# Side-chain swaps in a nanobody against a Veillonella CoA-binding protein

The surface covered by this nanobody, on a CoA-binding domain-containing protein from Veillonella, was a patch of helices and loops. A phenylalanine, a proline, a leucine and a valine formed its hydrophobic part, accompanied by charged side chains and exposed backbone near the C-terminus.

Target sequence: MTPKEALTKKVWAVLGATGRKEKFGYKIYACLRDHGYTVYPVNPNVNEIDGATCYASLHDLPEVPEVVDFVVPEAVGLQALDDCKALGISVVWLQPGADKPAVVAKGKELGLEVIQDCVLVQI

Starting nanobody: EVQLVESGGGLVQPGRSLTLSCAASGFDIDDANFGWYRQAPGKQRELVAAIVGDFIMYADSVKGRFTISRDNAKNSIYLQMNSLRPEDTALYYCAASRRGSGRSYWGQGTQVTVSS

Folding the sequences together gives this model.
């Protein structure tokens, strides 16, 4: 699946979203939201972002996202890939810094569609 | 009409430097996010560097060697490539996403070949 094809999907989650506006996780979340996507922020350490509920895990989302955008360290990303598989989420978008070789390899090993790109450039 | 035109590619020896340029027309570059991408023969296209407002990112393989920058007066984006290696050999593309446009734009690419 190409980045362009993934951007046709309407329901997203941003793993590693944050309320700190200088952070990459905020910029990704806000960009997708502001371009009309349904975007669920996921961060166990954050309760809300810009007035919207931030969810503790992918398991807590009100619907299954079509794409999960990864803005997290390697260890968190490795664990989250198992969650994506278990929840039937087939497309994972790994942002720069979240796309360490082990994360990419595990995503492919699990049979997920792995995208290594930056939403902010492609959107 | 939006256009991105890359230049500055060429054949260079390992350890040398090149500067790639991406000239934008049809929009102001301060309204857009940019990425430099590369594609080597038989490989998928990969993001090398991105600039989003004042936020800058690099692929691990180029970190410390490559620098992305912009010049608003020339409406251009640059990639300074230092300490070039044979594995940097690729067709290099500039890509942009304009605020509010809902799509990305691509240049035609400029070839960089690192060989003795």
């Amino acid at each position: 699946m190409t980045p362009k094809e993934a951007l046709t999907k309407k329901v997203w989650a941003v793993l590693g979203a944050t309320g700190r506006k200088e952070k990459f996780g905020y910029k990704i979340y806000a960009c997708l939201r502001d371009h009309g996507y349904t975007v669920y922020p996921v961060n166990p350490n954050v309760n809300e972002i810009d007035g919207a509920t931030c969810y503790a895990s992918l398991h807590d989302l009100p619907e299954v996202p079509e794409v999960v955008d990864f803005v997290v360290p390697e260890a968190v990303g490795l664990q989250a890939l198992d969650d994506c598989k278990a929840l039937g989420i087939s497309v994972v978008w790994l942002q720069p810094g979240a796309d360490k070789p082990a994360v990419v390899a595990k995503g492919k090993e699990l049979g997920l569609e792995v995208i290594q790109d930056c939403v902010l450039v492609q959107i | 009409e939006v256009q991105l035109v890359e230049s500055g590619g060429g054949l260079v020896q390992p350890g040398r430097s090149l500067t790639l340029s991406c000239a934008a027309s049809g929009f102001d570059i301060d309204d857009a996010n940019f990425g430099w991408y590369r594609q080597a023969p038989g490989k998928q296209r990969e993001l090398v560097a991105a600039i989003v407002g004042d936020f800058i990112m690099y692929a691990d393989s180029v970190k410390g060697r490559f620098t992305i920058s912009r010049d608003n007066a020339k409406n251009s984006i640059y990639l300074q490539m230092n300490s070039l290696r044979p594995e940097d050999t690729a067709l290099y593309y500039c890509a942009a996403s304009r605020r509010g446009s809902g799509r990305s734009y691509w240049g035609q690419g400029t070839q960089v070949t690192v060989s003795s």

All structures and outcomes here were computed from predicted interfaces, not measured. Residues are numbered sequentially along each chain, without an antibody scheme. Each mutant was made from, and compared with, the best design so far, called the working design.

## R99→L

The binder's R99, in CDR3, had no stable contact with the target. The R99→L mutant's predicted affinity was essentially maintained. Leucine found no partner either, which probably explains the indifference, and arginine stayed.

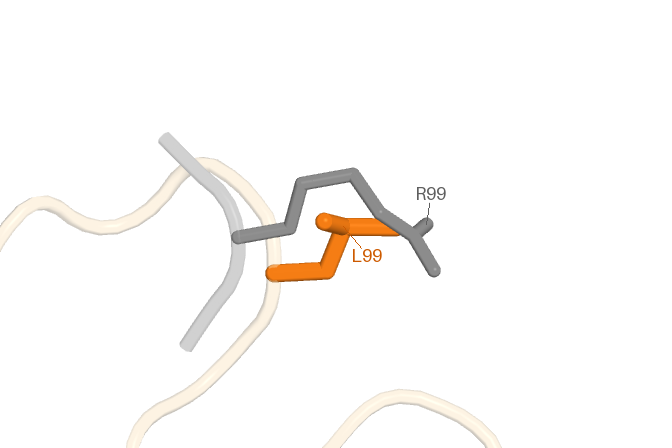
R99→L, with the old side chain gray and the new orange; target residues, otherwise blue, are too distant to appear. Each close-up shows one of several predicted models, with close polar atoms joined by dashes; the discussion ignores those that don't recur across predictions.

## S97→K + R103→D

In CDR3, S97 lay against target V121, and R103 shared a backbone hydrogen bond with target I123. In a word, the prediction was worse. K97 reached target V121 and I123, but D103 made no lasting contact, and binder S104 stopped packing against target Q122. Either swap could have been responsible.

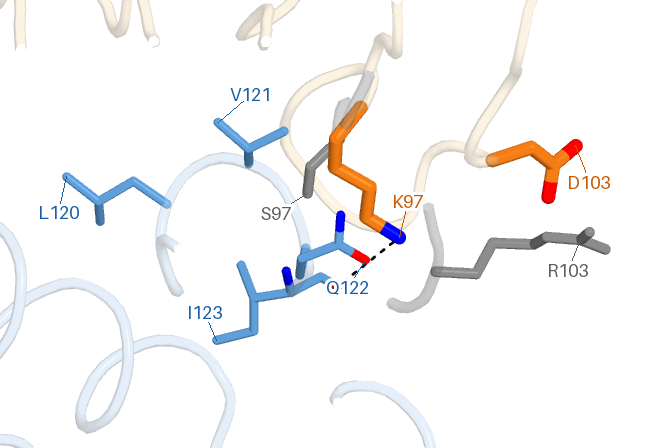
S97→K + R103→D beside target L120, V121, Q122 and I123.

## G35→V

G35, in CDR1, only grazed target V121. As a result of G35→V, predicted affinity fell sharply. The mutant could not be placed reliably on the target; perhaps a branched side chain had no room there.

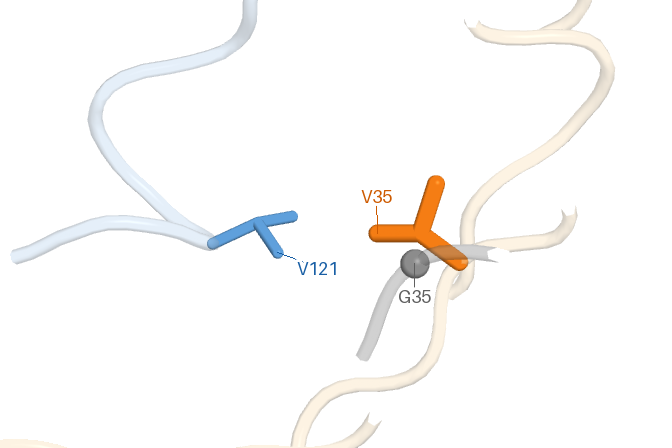
G35→V beside target V121.

## M57→L

M57, in CDR2, rested on target F24 and P96. Against the working design, the M57→L mutant was predicted to bind tighter, and replaced it. Leucine kept both contacts, although binder R103 lost its backbone bond to target I123. The less flexible leucine may have fitted this hydrophobic patch at a smaller entropic cost.

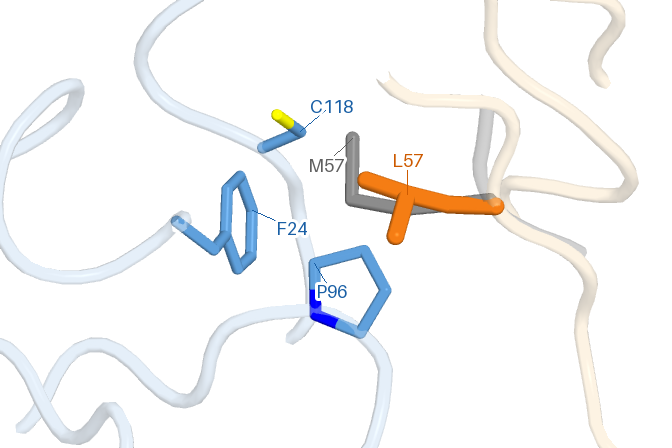
M57→L among target F24, P96 and C118.

## V52→A + A96→T

V52 in CDR2 touched target L120, while A96 in CDR3 brushed target V121. Once both swaps were made, the modelled grip tightened, and both were kept. The new residues made similar contacts, but binder F55 exchanged target K23 for L120. Binder S97 traded packing against target V121 for a backbone hydrogen bond to it, and also bonded to target K4. The benefit thus seemed indirect, and could not be assigned to either swap.

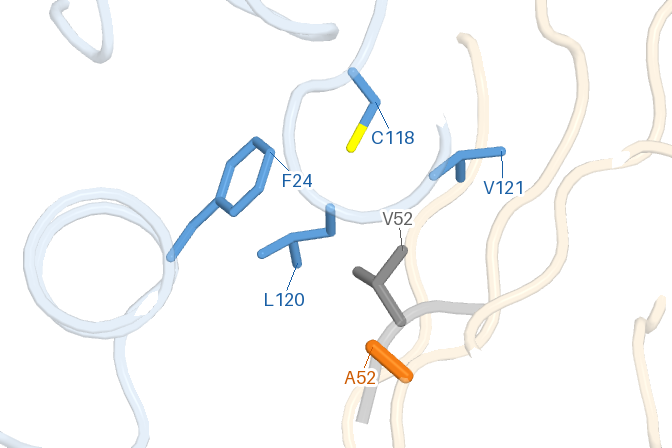
V52→A among target F24, C118, L120 and V121.

## S97→K + S104→L

Binder S97 now hydrogen-bonded to target K4 and the backbone of V121, Q122 and I123; S104, also in CDR3, bonded to target Q122. Swapping both yielded a much looser predicted binder. Of those bonds, only the one to I123 survived, suggesting that the small polar serines suited this site better than bulkier residues.

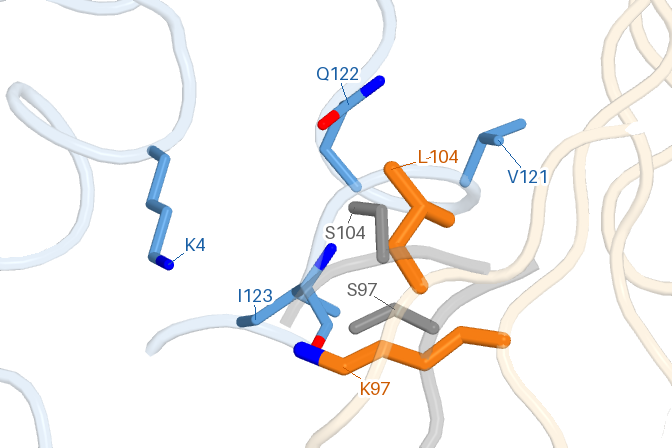
S97→K + S104→L beside target K4, V121, Q122 and I123.

## F34→Y

F34, in CDR1, made only marginal contact with target V121. The F34→Y mutant's predicted affinity decreased greatly. Tyrosine's contact was equally marginal, but binder S97 lost its bond to target K4, and binder F55 shifted from target L120 toward E22 and K23. The added hydroxyl may have disturbed the nanobody's own packing.

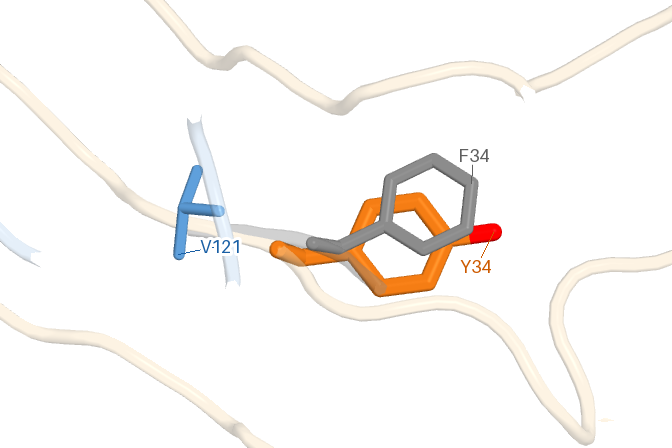
F34→Y beside target V121.

## I56→A + R98→L

Neither I56 in CDR2 nor R98 in CDR3 touched the target consistently. The computed verdict, in a word, was better, and the pair joined the working design. The new residues also stayed clear. Elsewhere, binder L47 gained contact with target C118, and binder S97 gained a bond to target V121's backbone, although binder D60 neared the like-charged target D99. The pair possibly adjusted how the loops sat.

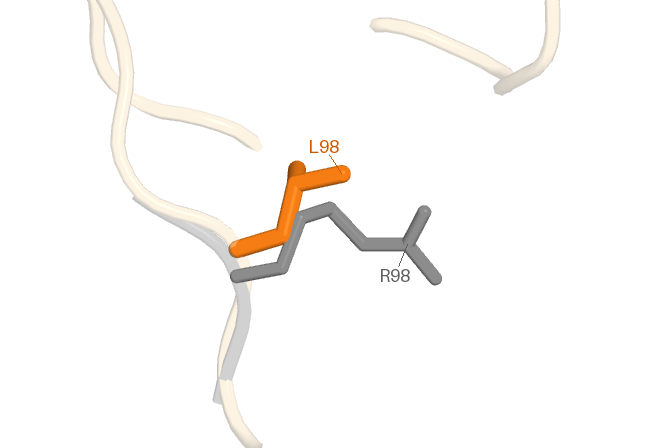
R98→L, with no target residue near enough to draw.

## S97→I

Binder S97 bonded to target K4 and the backbone of V121 and Q122. With S97→I, expected affinity dropped steeply. No dependable binding arrangement emerged. Isoleucine is bulkier and lacks a hydroxyl, so it probably could not sustain this polar network.

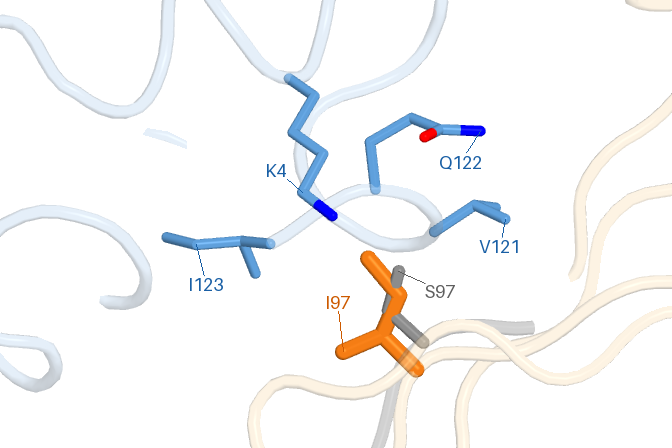
S97→I beside target K4, V121, Q122 and I123.

## N33→V

N33, in CDR1, leaned on target L120 and hydrogen-bonded to its backbone. Compared with the working design, the N33→V mutant bound more weakly in the prediction. Valine touched both target L120 and V121, but the extra hydrophobic contact apparently did not repay the lost bond.

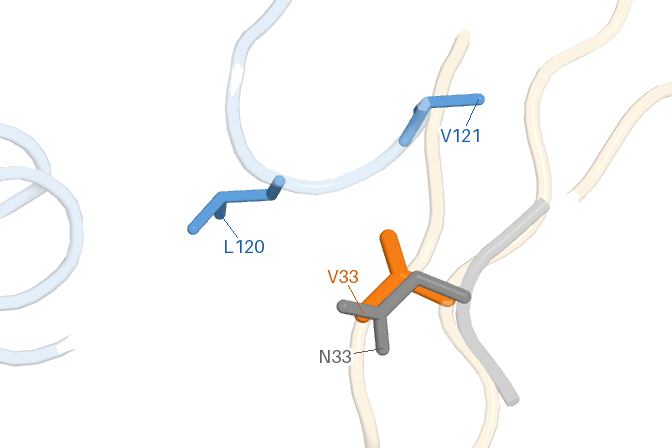
N33→V beside target L120 and V121.

## F55→G + R99→L

F55, in CDR2, lay against target F24 and K27. Binder R99 by now touched target H35 and bonded to the backbone of D34. Once both were swapped, the modelled grip was far looser. Glycine scarcely reached the target, and leucine made no stable contact. R99→L, harmless earlier, may have become costly now that arginine had partners.

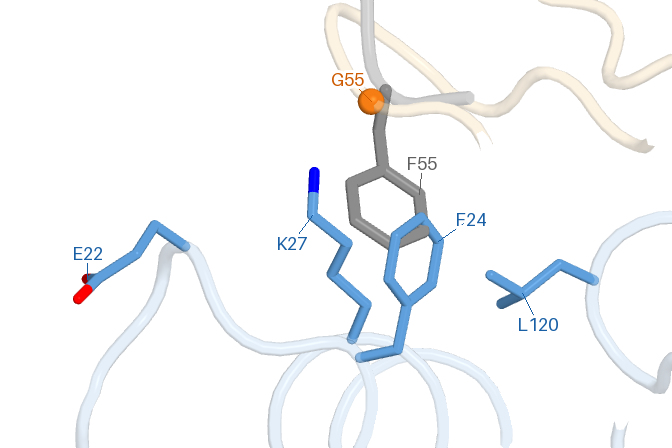
F55→G near target E22, F24, K27 and L120.

## F55→V

This swap replaced only the binder ring that met target F24 and K27. F55→V yielded a looser predicted binder. Valine retained both partners, and binder L47 and A50 gained contacts with target D117 and C118, respectively. The smaller side chain likely covered the patch less fully.

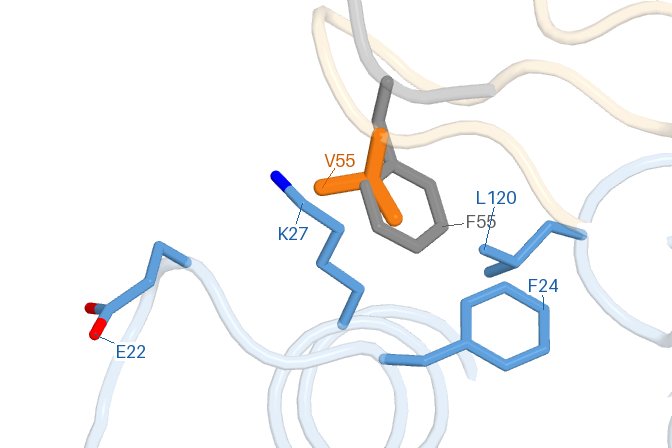
F55→V near target E22, F24, K27 and L120.

## F55→K + R103→W

Binder F55 covered target F24 and K27, whereas binder R103 just skimmed target K4. The double mutant's predicted affinity decreased sharply. Its position on the target was uncertain, so contacts offered no explanation, though repulsion between the new lysine and target K27 was plausible.

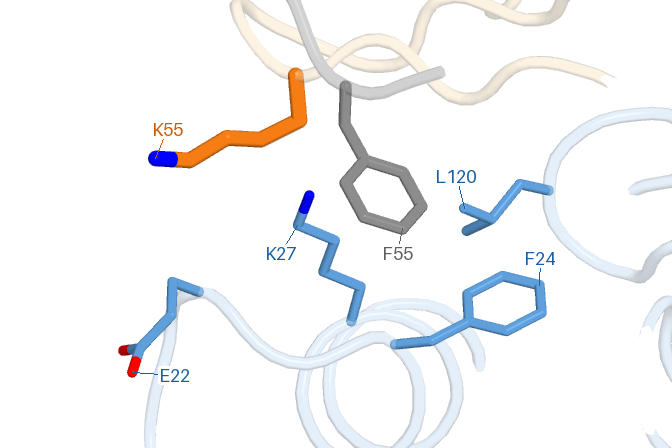
F55→K near target E22, F24, K27 and L120.

## F55→D + S104→W

These swaps replaced the binder's ring against target F24 and K27 and its serine bonded to target Q122. Put briefly, the prediction was far worse. D55 formed a salt bridge with target K27, and W104 touched target K4 and still bonded to Q122. However, binder S97 lost bonds to target K4 and V121. The new contacts apparently could not offset a missing ring and a disturbed network.

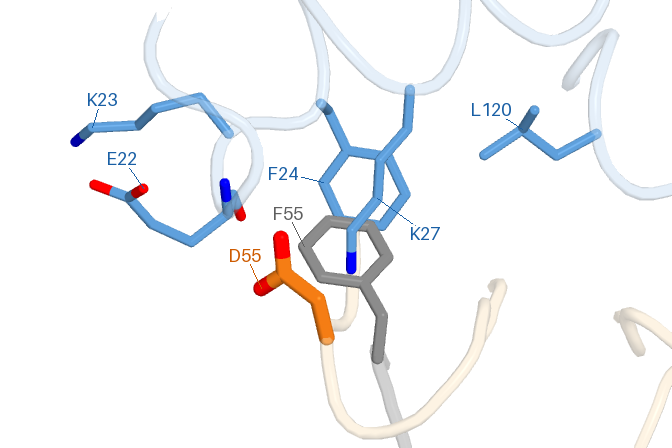
F55→D near target E22, K23, F24, K27 and L120.

## N33→Y + F55→G

Binder N33 held the backbone of target L120, and binder F55 rested on target F24 and K27. As a result of these swaps, computed affinity fell greatly. No reliable complex was obtained. Crowding by tyrosine and loss of the phenyl ring could each have contributed.

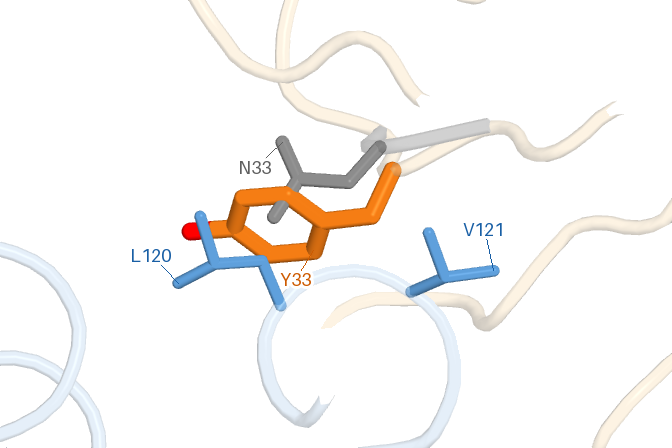
N33→Y, laid onto the earlier design's pose, beside target L120 and V121.

## T96→A + R99→F

In CDR3, T96 lightly touched target V121, while R99 engaged target D34 and H35. Against the working design, this mutant was predicted to bind far more weakly. Neither new residue held a contact, and binder S97 lost bonds to target K4, V121 and Q122. Threonine may have supported that network, though its effect was never isolated.

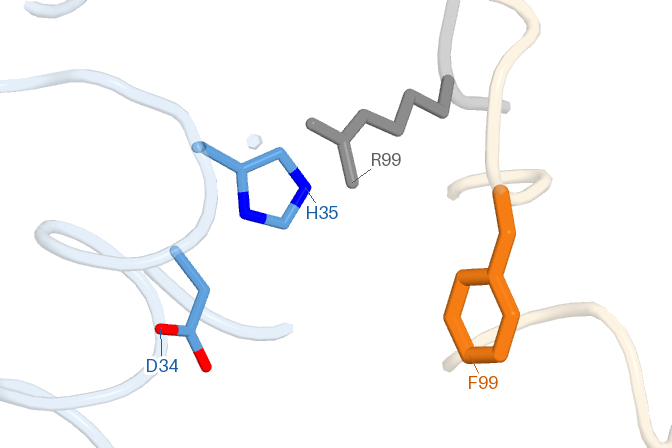
R99→F near target D34 and H35.

## R99→Y + S104→G

Binder R99 bonded to the backbone of target D34, and binder S104 to target Q122. With both swaps made, the predicted grip loosened. Tyrosine lay against target H35 and bonded to its backbone, while glycine merely grazed target K4. Losing the Q122 bond was one possible cause.

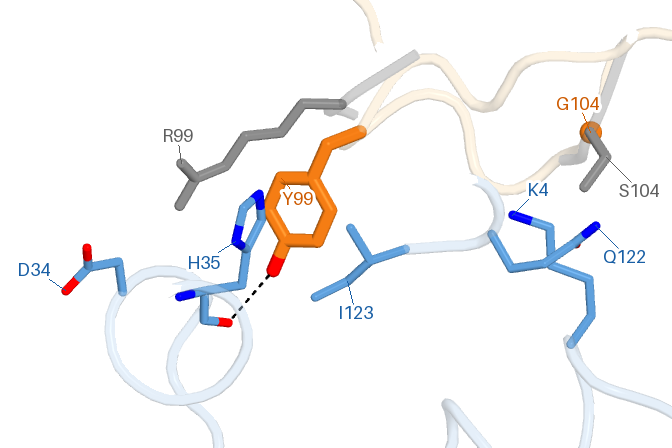
R99→Y + S104→G among target K4, D34, H35, Q122 and I123.

## S104→E

Here binder S104, the hydrogen-bond partner of target Q122, was changed alone. S104→E yielded a far looser binder in the model. Glutamate touched target K4 without forming a salt bridge, and the Q122 bond vanished, probably because the longer side chain could not reproduce serine's geometry.

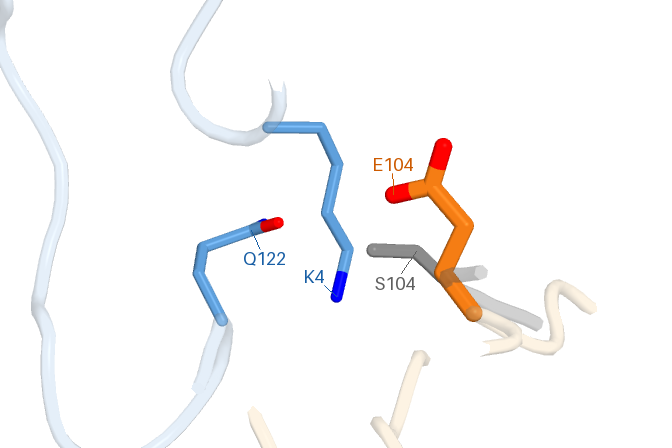
S104→E beside target K4 and Q122.

## F55→G + R103→D

Binder F55 sat against target F24 and K27, and binder R103 hardly reached target K4. This mutant's predicted affinity decreased. Both new residues made only glancing contact, but binder D54 gained a salt bridge with target K27, and binder A50 met target C118. These gains may have partly cushioned the ring's loss.

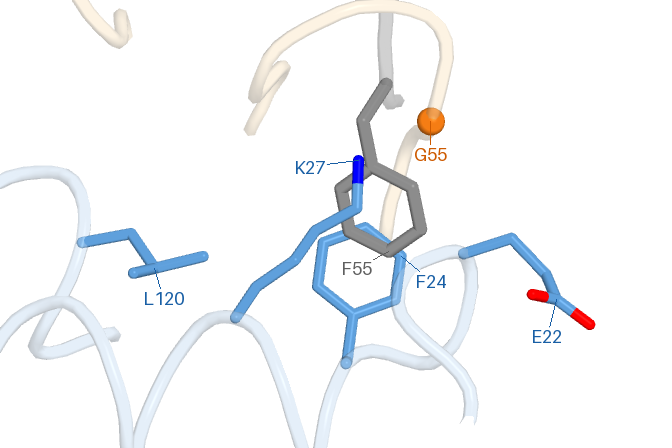
F55→G near target E22, F24, K27 and L120.

## V52→A + I56→A + M57→L + A96→T + R98→L

The best design carried these five swaps. It had a confidently modelled interface and was predicted to bind far better than the starting nanobody.

Final sequence: EVQLVESGGGLVQPGRSLTLSCAASGFDIDDANFGWYRQAPGKQRELVAAIAGDFALYADSVKGRFTISRDNAKNSIYLQMNSLRPEDTALYYCATSLRGSGRSYWGQGTQVTVSS

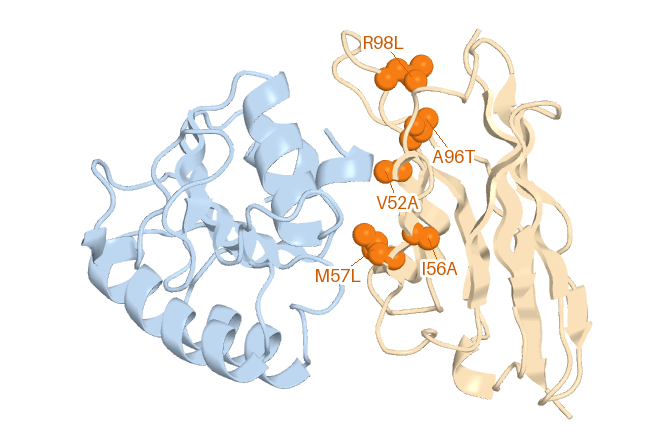
The final complex, with the target pale blue, the binder pale orange and the changed side chains as orange spheres.

The predictions favored hydrophobic cover for target F24 and its surroundings: phenylalanine at binder position 55 and leucine at 57, with framework L47 against target P96 and C118. Near the target's C-terminus they favored small hydrogen-bonding side chains, namely binder N33, S97 and S104. Binder R99 reached target D34 and H35. Framework Y37 bonded to target D117 and Q122, and binder D60 paired with target K100, although neither these two nor L47 was varied.

The predictions argued against enlarging binder G35, adding a hydroxyl to binder F34, shrinking or charging F55, and replacing the bonding serines with bulky or charged residues. The favorable swaps gained no new partners of their own, and seemed instead to improve the fit of residues already at the interface.